# Fitting a nanobody to a carboxymuconolactone decarboxylase-like protein

A helical protein surface poses an awkward chemical problem. Charged side chains lie beside oily ones, and many backbone groups already have hydrogen-bond partners, so a binder must cover nonpolar patches without stranding polar atoms away from water. Here that surface belongs to a bacterial carboxymuconolactone decarboxylase-like domain-containing protein, and the binder is a nanobody.

Target sequence: MATQTPSAAQQLIGDVAPKLVQLTDDVLFGDVWERPGLSPRDRSLITVAALTALYRTSQLPYHLRLALANGVTADELVETITHLAFYAGWPNAMSAATALKEVLAEEQPAEEPTTAHAG

Starting nanobody: EVQLLESGGGEVQPGGSLRLSCAASGFDLKFMYTSWYRQAPGKQREWVSTIGVYGLPAYAESVKGRFTISRDNAKNTLYLQMSSLRAEDTAVYYCATLMAGFWYSSGPIRFYWGQGTLVTVKP

Predicted complex (target, then binder):
Amino acid sequence: MATQTPSAAQQLIGDVAPKLVQLTDDVLFGDVWERPGLSPRDRSLITVAALTALYRTSQLPYHLRLALANGVTADELVETITHLAFYAGWPNAMSAATALKEVLAEEQPAEEPTTAHAG
Amino acid sequence: EVQLLESGGGEVQPGGSLRLSCAASGFDLKFMYTSWYRQAPGKQREWVSTIGVYGLPAYAESVKGRFTISRDNAKNTLYLQMSSLRAEDTAVYYCATLMAGFWYSSGPIRFYWGQGTLVTVKP
């Protein structure tokens, strides 16, 4: 039965690669990420580290956001990236830090001082 | 028009209970990592709990065993059942959503936040 709202993977590539969408939704996010053997926090730190080391700059902002959602703090992400400069490479860490800066600048809860939308 | 609206906050005695709700409109929570955060006066915003796309909950250590996160996809609503409340739980509580995905350096997939609901635990 089709859902009311398509997943992010379905929206992005569902017209081209429907099997990859199914695997992404049902297996990656629906099974692996929710297995109890590692916490979501730990899975996020591992994923951020892997993406940083492999220089996957397109996927890194999403996984920095997910790490925050899984309880990793911004300070901990800065420490992670700083650590990885020595193991994954300085340009990789600089790119990750730049992505984190952009992610943190986009975070705007309703109760905090926010830039009003000018329209 | 995406909107998250928290409700259920109020004043409560120590040891009491409250149930917070976060109703979503304009999108389905079904494909979201959905979370509660809180911010006490003068403090940084603090992660409280997240429920995964398929229902795996995670909790901050300070609330584990006392708070239960849940989501009702049919009602498109996220809940936080708070029990054994303490003065340190006093804060504005926010719900937040992040669509499950794997890509974008700065694409449309980002946190959406509610406006918050105040929980006050009397001293």
């Amino acid at each position: 039965m089709a859902t009311q709202t398509p997943s992010a993977a379905q929206q992005l590539i569902g017209d081209v690669a429907p099997k990859l969408v199914q695997l992404t939704d049902d297996v990656l996010f629906g099974d692996v990420w929710e297995r109890p053997g590692l916490s979501p926090r730990d899975r996020s730190l591992i994923t951020v580290a892997a993406l940083t080391a492999l220089y996957r700059t397109s996927q890194l902002p999403y996984h920095l956001r997910l790490a925050l959602a899984n309880g990793v703090t911004a300070d901990e992400l800065v420490e992670t990236i700083t650590h990885l400069a020595f193991y994954a490479g300085w340009p990789n860490a600089m790119s990750a830090a730049t992505a984190l800066k952009e992610v943190l600048a986009e975070e705007q809860p309703a109760e905090e001082p926010t830039t009003a939308h000018a329209g | 028009e995406v909107q998250l609206l928290e409700s259920g906050g109020g004043e409560v005695q120590p040891g009491g209970s409250l149930r917070l709700s976060c109703a979503a409109s304009g999108f389905d929570l079904k494909f979201m990592y959905t979370s509660w955060y809180r911010q006490a006066p003068g403090k940084q915003r603090e992660w409280v709990s997240t429920i995964g796309v398929y229902g795996l909950p995670a909790y901050a250590e300070s609330v584990k065993g006392r708070f239960t996160i849940s989501r009702d996809n049919a009602k498109n609503t996220l809940y936080l059942q708070m029990s054994s409340l303490r003065a340190e739980d006093t804060a504005v509580y926010y719900c937040a959503t992040l669509m499950a995905g794997f890509w974008y350096s700065s694409g449309p997939i980002r946190f959406y936040w509610g406006q918050g609901t105040l929980v006050t635990v009397k001293p």

Every structure here is computed, and every verdict on binding is a prediction drawn from a modelled interface rather than a measurement. Numbering runs sequentially along each chain, without an antibody scheme. Each round compares a variant with the baseline, the best design so far.

## Round 1: Y54→F

What happens when this CDR2 tyrosine loses its hydroxyl?

Prediction: The modelled interaction gets weaker, so the baseline stands. Binder Y54 hydrogen-bonds to the backbone of target D25 and lies against F29, G30 and E34. A ring here may need that polar anchor, but the variant cannot be placed reliably enough to tell.

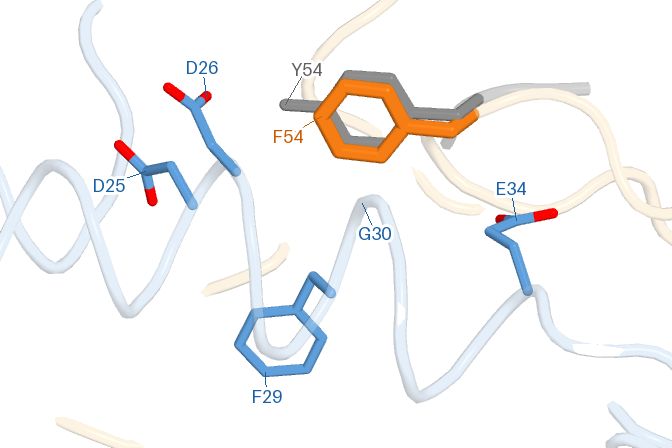
Y54→F near target D25, F29 and E34, with the old side chain gray, the new one orange and target residues blue. Dashes in these pictures mark polar contacts in a single prediction; some don't hold up in repeat predictions, and the text doesn't count them.

## Round 2: L98→Q/W103→I

How does CDR3 respond to one more polar side chain and one smaller one?

Prediction: The pair is strongly disfavored by the calculation and is dropped. In the baseline, binder L98 nestles against target Y62, R65 and L66, while binder W103 meets target T24. Lost hydrophobic packing is a plausible cause, though the new pose is uncertain and neither replacement is tested alone.

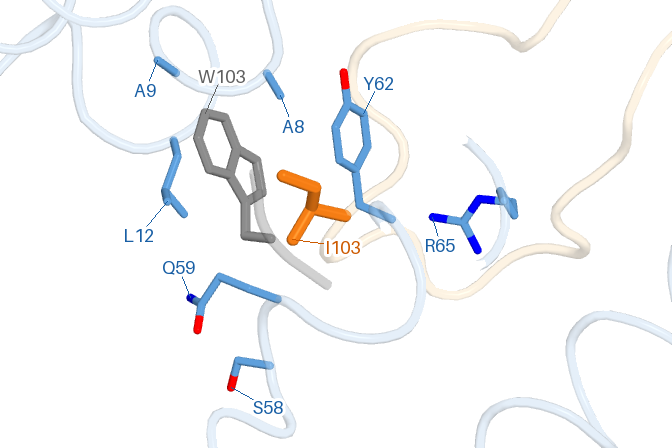
W103→I, with target L12, S58, Y62 and their neighbors.

## Round 3: M99→P

What does proline do in place of a flexible CDR3 methionine?

Prediction: The modelled interaction gets much stronger, and P99 joins the baseline. Methionine's contact with target A8 disappears, while the backbone hydrogen bond to target Y62 remains. No added contact explains the gain. Because proline restricts backbone rotation, it may hold the loop in a suitable shape.

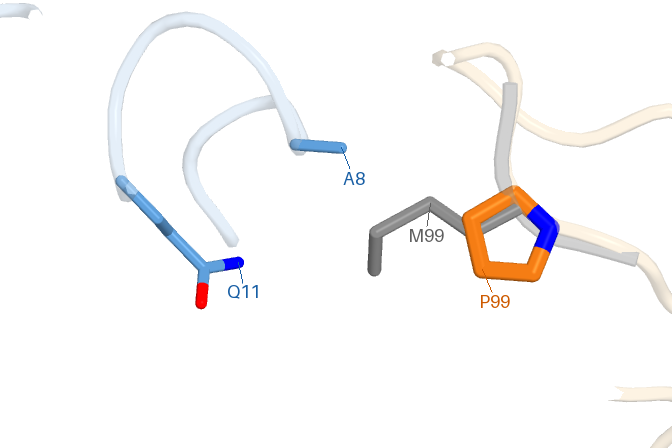
M99→P beside target A8 and Q11.

## Round 4: Y33→W/I109→D

What follows from a larger ring in CDR1 and an acid in CDR3?

Prediction: This variant underperforms badly in silico and is set aside. The binder's new tryptophan keeps target L66, trades F29 for the target's own W33, and hydrogen-bonds to Y62. Binder I109 packs against target Y62 and bonds through its backbone to R65, whereas aspartate only grazes R65. That loss may matter, but so may the larger ring.

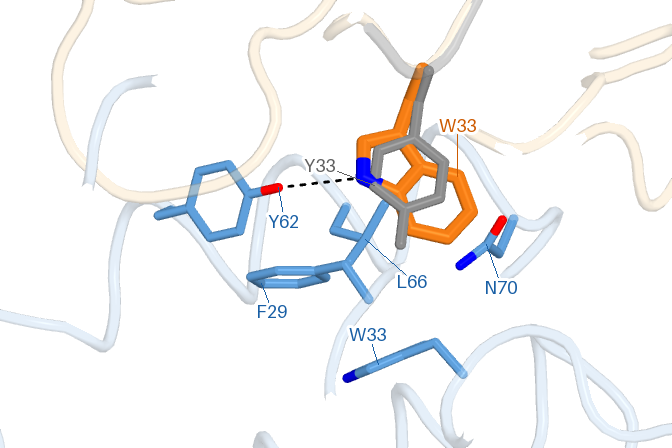
Binder Y33→W among target F29, W33, Y62 and L66.

## Round 5: D28→T/Y54→K/F111→M

What is the net effect of one replacement in each CDR?

Prediction: The modelled interaction is essentially unchanged, and so is the baseline. Binder T28 stays against target Q4 and T5. Binder K54 keeps the backbone bond to target E34 but gives up D25 and F29. Binder M111 retains target A69 while losing R65 and L68. These lost contacts may be dispensable, or the effects may offset one another.

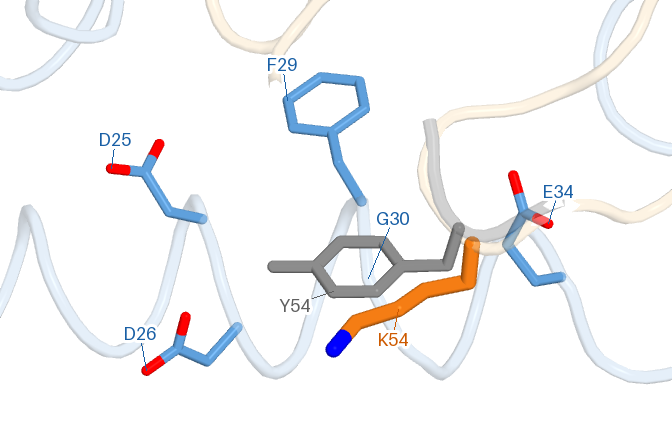
Y54→K with target D25, F29, G30 and E34.

## Round 6: V53→H/L56→K/G101→W

How do two polar residues in CDR2 combine with a tryptophan in CDR3?

Prediction: The modelled interaction gets much weaker, and none is kept. In the baseline, binder V53 and L56 make backbone hydrogen bonds to target E34, as binder G101 does to target Y62. Replacing glycine with so large a residue could disrupt that close approach, but there is no dependable pose to confirm it.

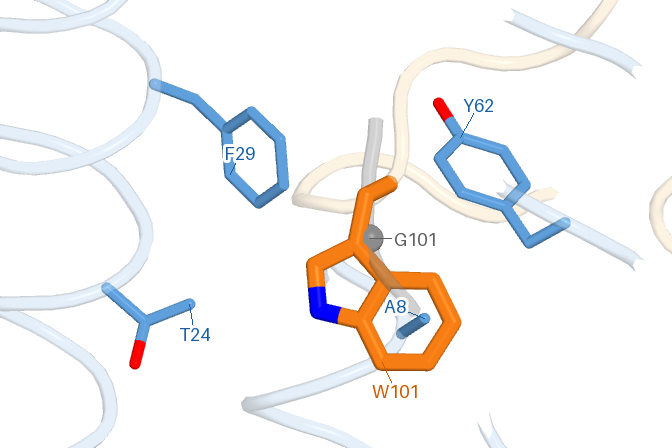
G101→W near target A8, T24, F29 and Y62.

## Round 7: Y54→G/A58→S

What if CDR2 sheds its ring at position 54 and takes a serine at 58?

Prediction: The pair outperforms the baseline in silico, and both replacements carry forward. Binder G54 keeps only the backbone bond to target E34, and binder S58 brushes target P40, where alanine has no steady contact. The contacts do not explain the gain. Glycine may ease the loop's turn, although serine could also contribute.

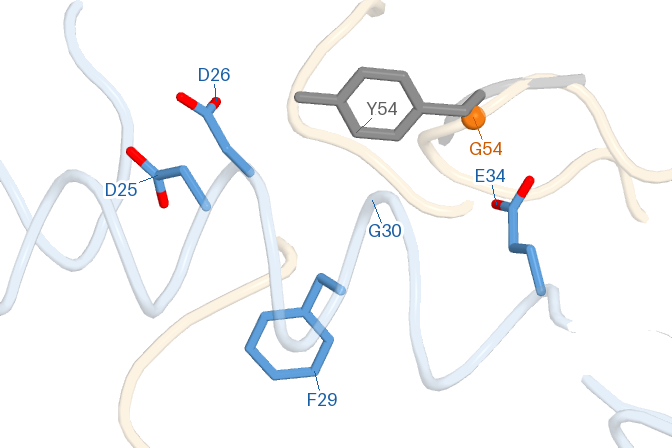
Y54→G with target D25, F29, G30 and E34.

## Round 8: F27→L

Does it matter whether this CDR1 residue is aromatic?

Prediction: The calculation has no real preference, so F27 stays. Either side chain only skims target T5, which suggests a peripheral position. Elsewhere, binder R110 loses its contact with target R65 at no evident cost.

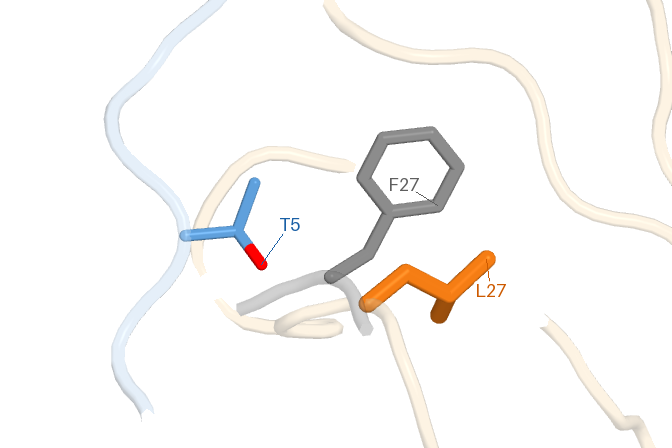
F27→L beside target T5.

## Round 9: V53→L/I109→D/F111→W

How do two larger hydrophobic residues fare alongside aspartate at 109?

Prediction: The trio is disfavored by the calculation and is discarded. In CDR2, L53 keeps the backbone bond to target E34 but loses valine's packing against F29. In CDR3, D109 again gives up target Y62 and the bond to R65, while binder W111 loses target L68 and gains a hydrogen bond to E107. Since framework W113 loses its own bond to target E107, that gain may do little to repay the missing packing.

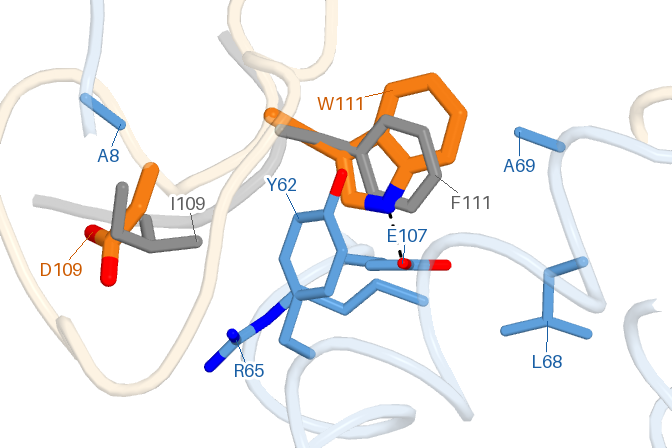
F111→W/I109→D near target Y62, R65, L68 and E107.

## Round 10: L56→R

What does a long, positively charged side chain do here in CDR2?

Prediction: The variant performs about the same in silico, and L56 remains. Arginine preserves the contacts with target E34 and P40, reaches P36, and hydrogen-bonds to the backbones of R35 and L38. It also approaches target R43, so repulsion between like charges may cancel the benefit.

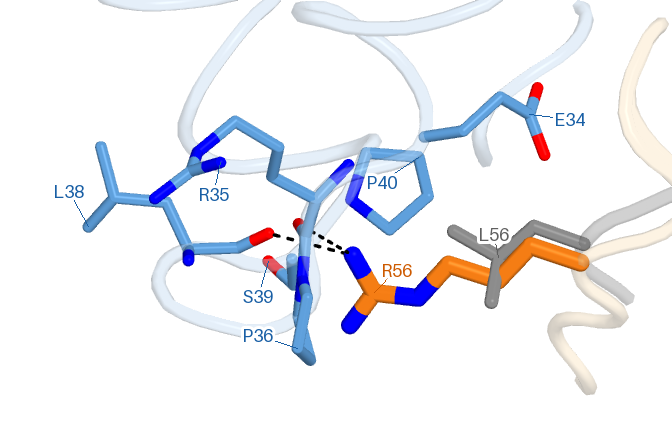
L56→R alongside target E34, R35, P36, L38 and P40.

## Round 11: S58→W/R110→E

What comes of adding bulk in CDR2 while reversing a charge in CDR3?

Prediction: The modelled interaction gets weaker, leaving the baseline in place. Binder W58 rests more fully on target P40, but binder E110 lacks arginine's contact with target R65. Binder Y37 and I109 also lose hydrogen bonds to target L68 and R65, respectively, and binder F111 leaves target A69. Although I109 now packs against target R65, the fit along this helix appears disturbed.

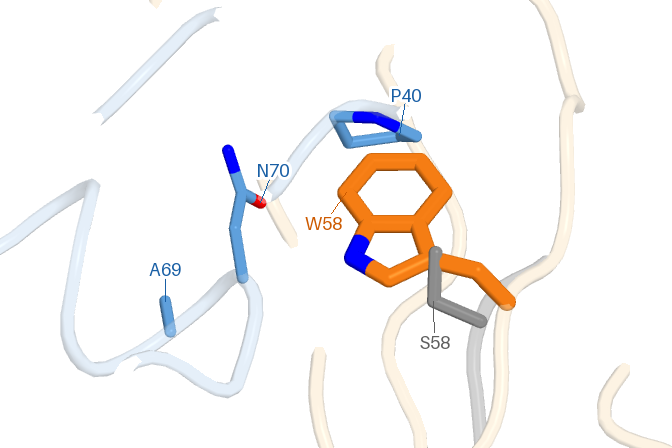
Binder S58→W near target P40, A69 and N70.

## Round 12: D28→I/A100→I

How does the interface take an extra isoleucine in both CDR1 and CDR3?

Prediction: The modelled interaction holds about level, and neither is adopted. Binder I28 settles against target Q4 and T5, and binder I100 adds target D25 to alanine's contact with F29. Binder W103 and Y104 gain packing too, but framework Y37 and R45 lose hydrogen bonds to the target backbone, perhaps balancing the gains.

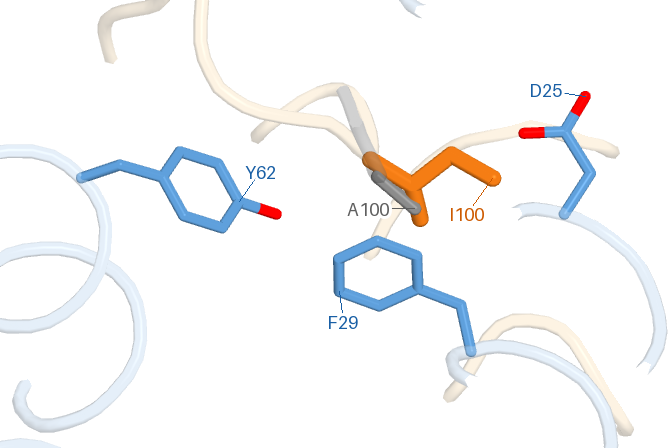
A100→I with target D25, F29 and Y62.

## Round 13: I109→W/F111→L

What if the aromatic and aliphatic characters of these CDR3 positions are swapped?

Prediction: The swap underperforms in silico and is not retained. Binder W109 makes only glancing contact with target A8 and R65, losing isoleucine's hold on Y62. Binder L111 keeps target E107 but loses R65, L68 and A69. Both positions remain hydrophobic, so shape probably matters as well.

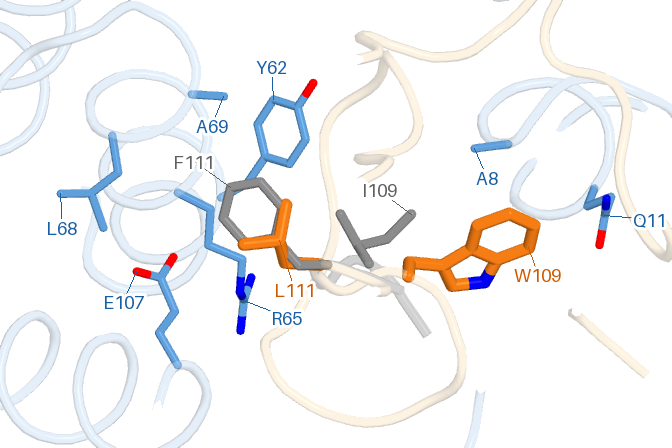
F111→L/I109→W near target Y62, R65, A69 and E107.

## Round 14: F102→Y

What does a hydroxyl change on this CDR3 ring?

Prediction: The calculation rates the two about equally, so F102 stays. Phenylalanine lies against target A9, L12 and I13, whereas tyrosine meets Q59, Y62 and H63 and hydrogen-bonds to H63. Binder R45 and R110 each lose a contact elsewhere, and the exchange seems roughly even.

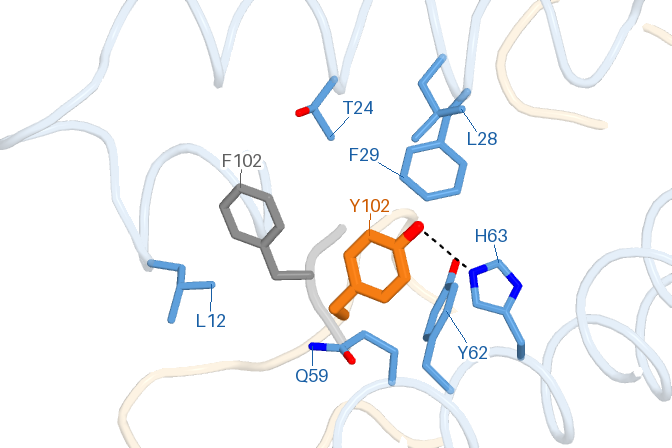
F102→Y with target L12, Q59, Y62 and H63.

## Round 15: F31→R/F102→P/Y104→D

What happens when three aromatic residues give way to two charges and a proline?

Prediction: The combination is favored by the calculation and becomes the baseline. In CDR1, R31 exchanges packing against target P6 and S7 for a salt bridge with D26, and binder D28 gains a backbone bond to target T5. In CDR3, P102 meets target Y62 instead of A9, L12 and I13, while binder D104 remains as marginal as the tyrosine it replaces. Charge pairing and loop stiffening are both plausible causes, but cannot be separated here.

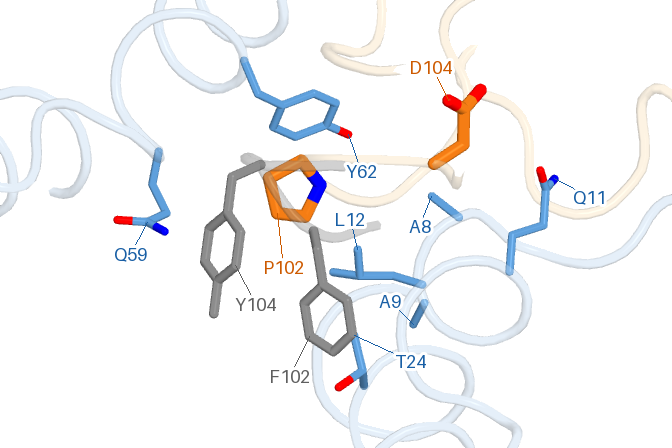
F102→P/Y104→D near target A8, A9, L12 and Y62.

## Round 16: S58→V

How does a small nonpolar side chain compare with this CDR2 serine?

Prediction: The modelled interaction scarcely changes, and serine is kept. Valine packs against target P40, which serine only brushes, but the closer contact apparently adds little.

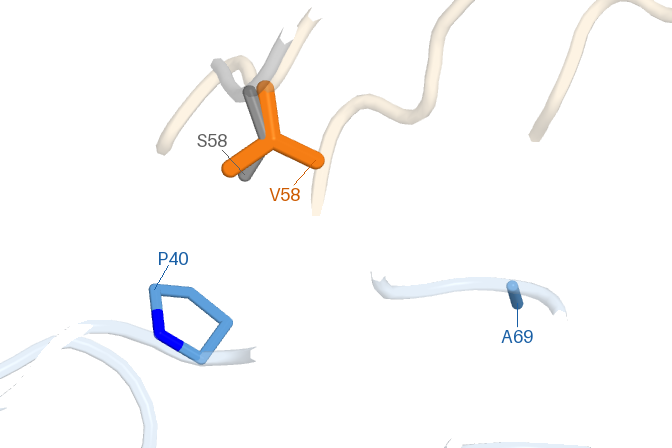
Binder S58→V beside target P40 and A69.

## The design with F31→R/Y54→G/A58→S/M99→P/F102→P/Y104→D

The round 15 variant is the best of the series. It far outperforms the starting nanobody in silico, and its interface is predicted with confidence.

Final sequence: EVQLLESGGGEVQPGGSLRLSCAASGFDLKRMYTSWYRQAPGKQREWVSTIGVGGLPSYAESVKGRFTISRDNAKNTLYLQMSSLRAEDTAVYYCATLPAGPWDSSGPIRFYWGQGTLVTVKP

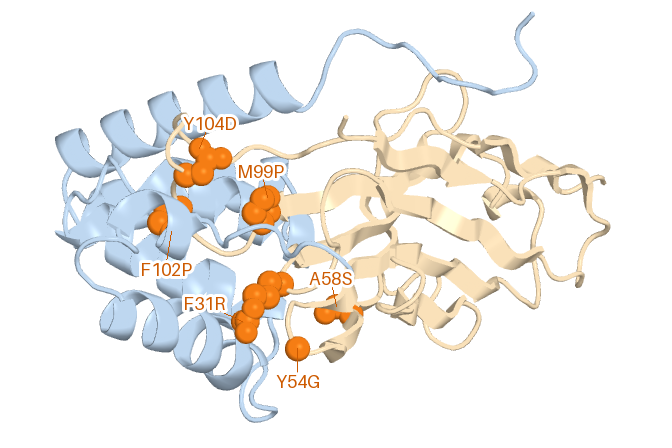
The whole final complex, with the target pale blue, the binder pale orange and side chains that differ from the start as orange spheres.

## What this target wants from a binder

The predictions favor a well-fitted nonpolar surface against target Y62, R65, L66 and A69, supplied by binder Y33, L98, I109 and F111. Binder Y37, W47 and T50 add hydrogen bonds to the target backbone at L68 and A69.

They also favor loops that present their backbones to the target. Binder residues 53 to 56 bond this way to target E34, and binder P99 and G101 to target Y62. Proline at 99 is the only replacement with a predicted gain on its own. Glycine at 54, proline at 102 and an arginine at 31 facing target D26 are each favored as part of a combination.

The calculations argue against phenylalanine at binder position 54, and against combinations that place glutamine at 98, tryptophan at 101, aspartate or tryptophan at 109, or glutamate at 110. Extra contacts around target P40 bring no clear predicted benefit, so the favored approach is to preserve the central packing and the loop shapes that support it.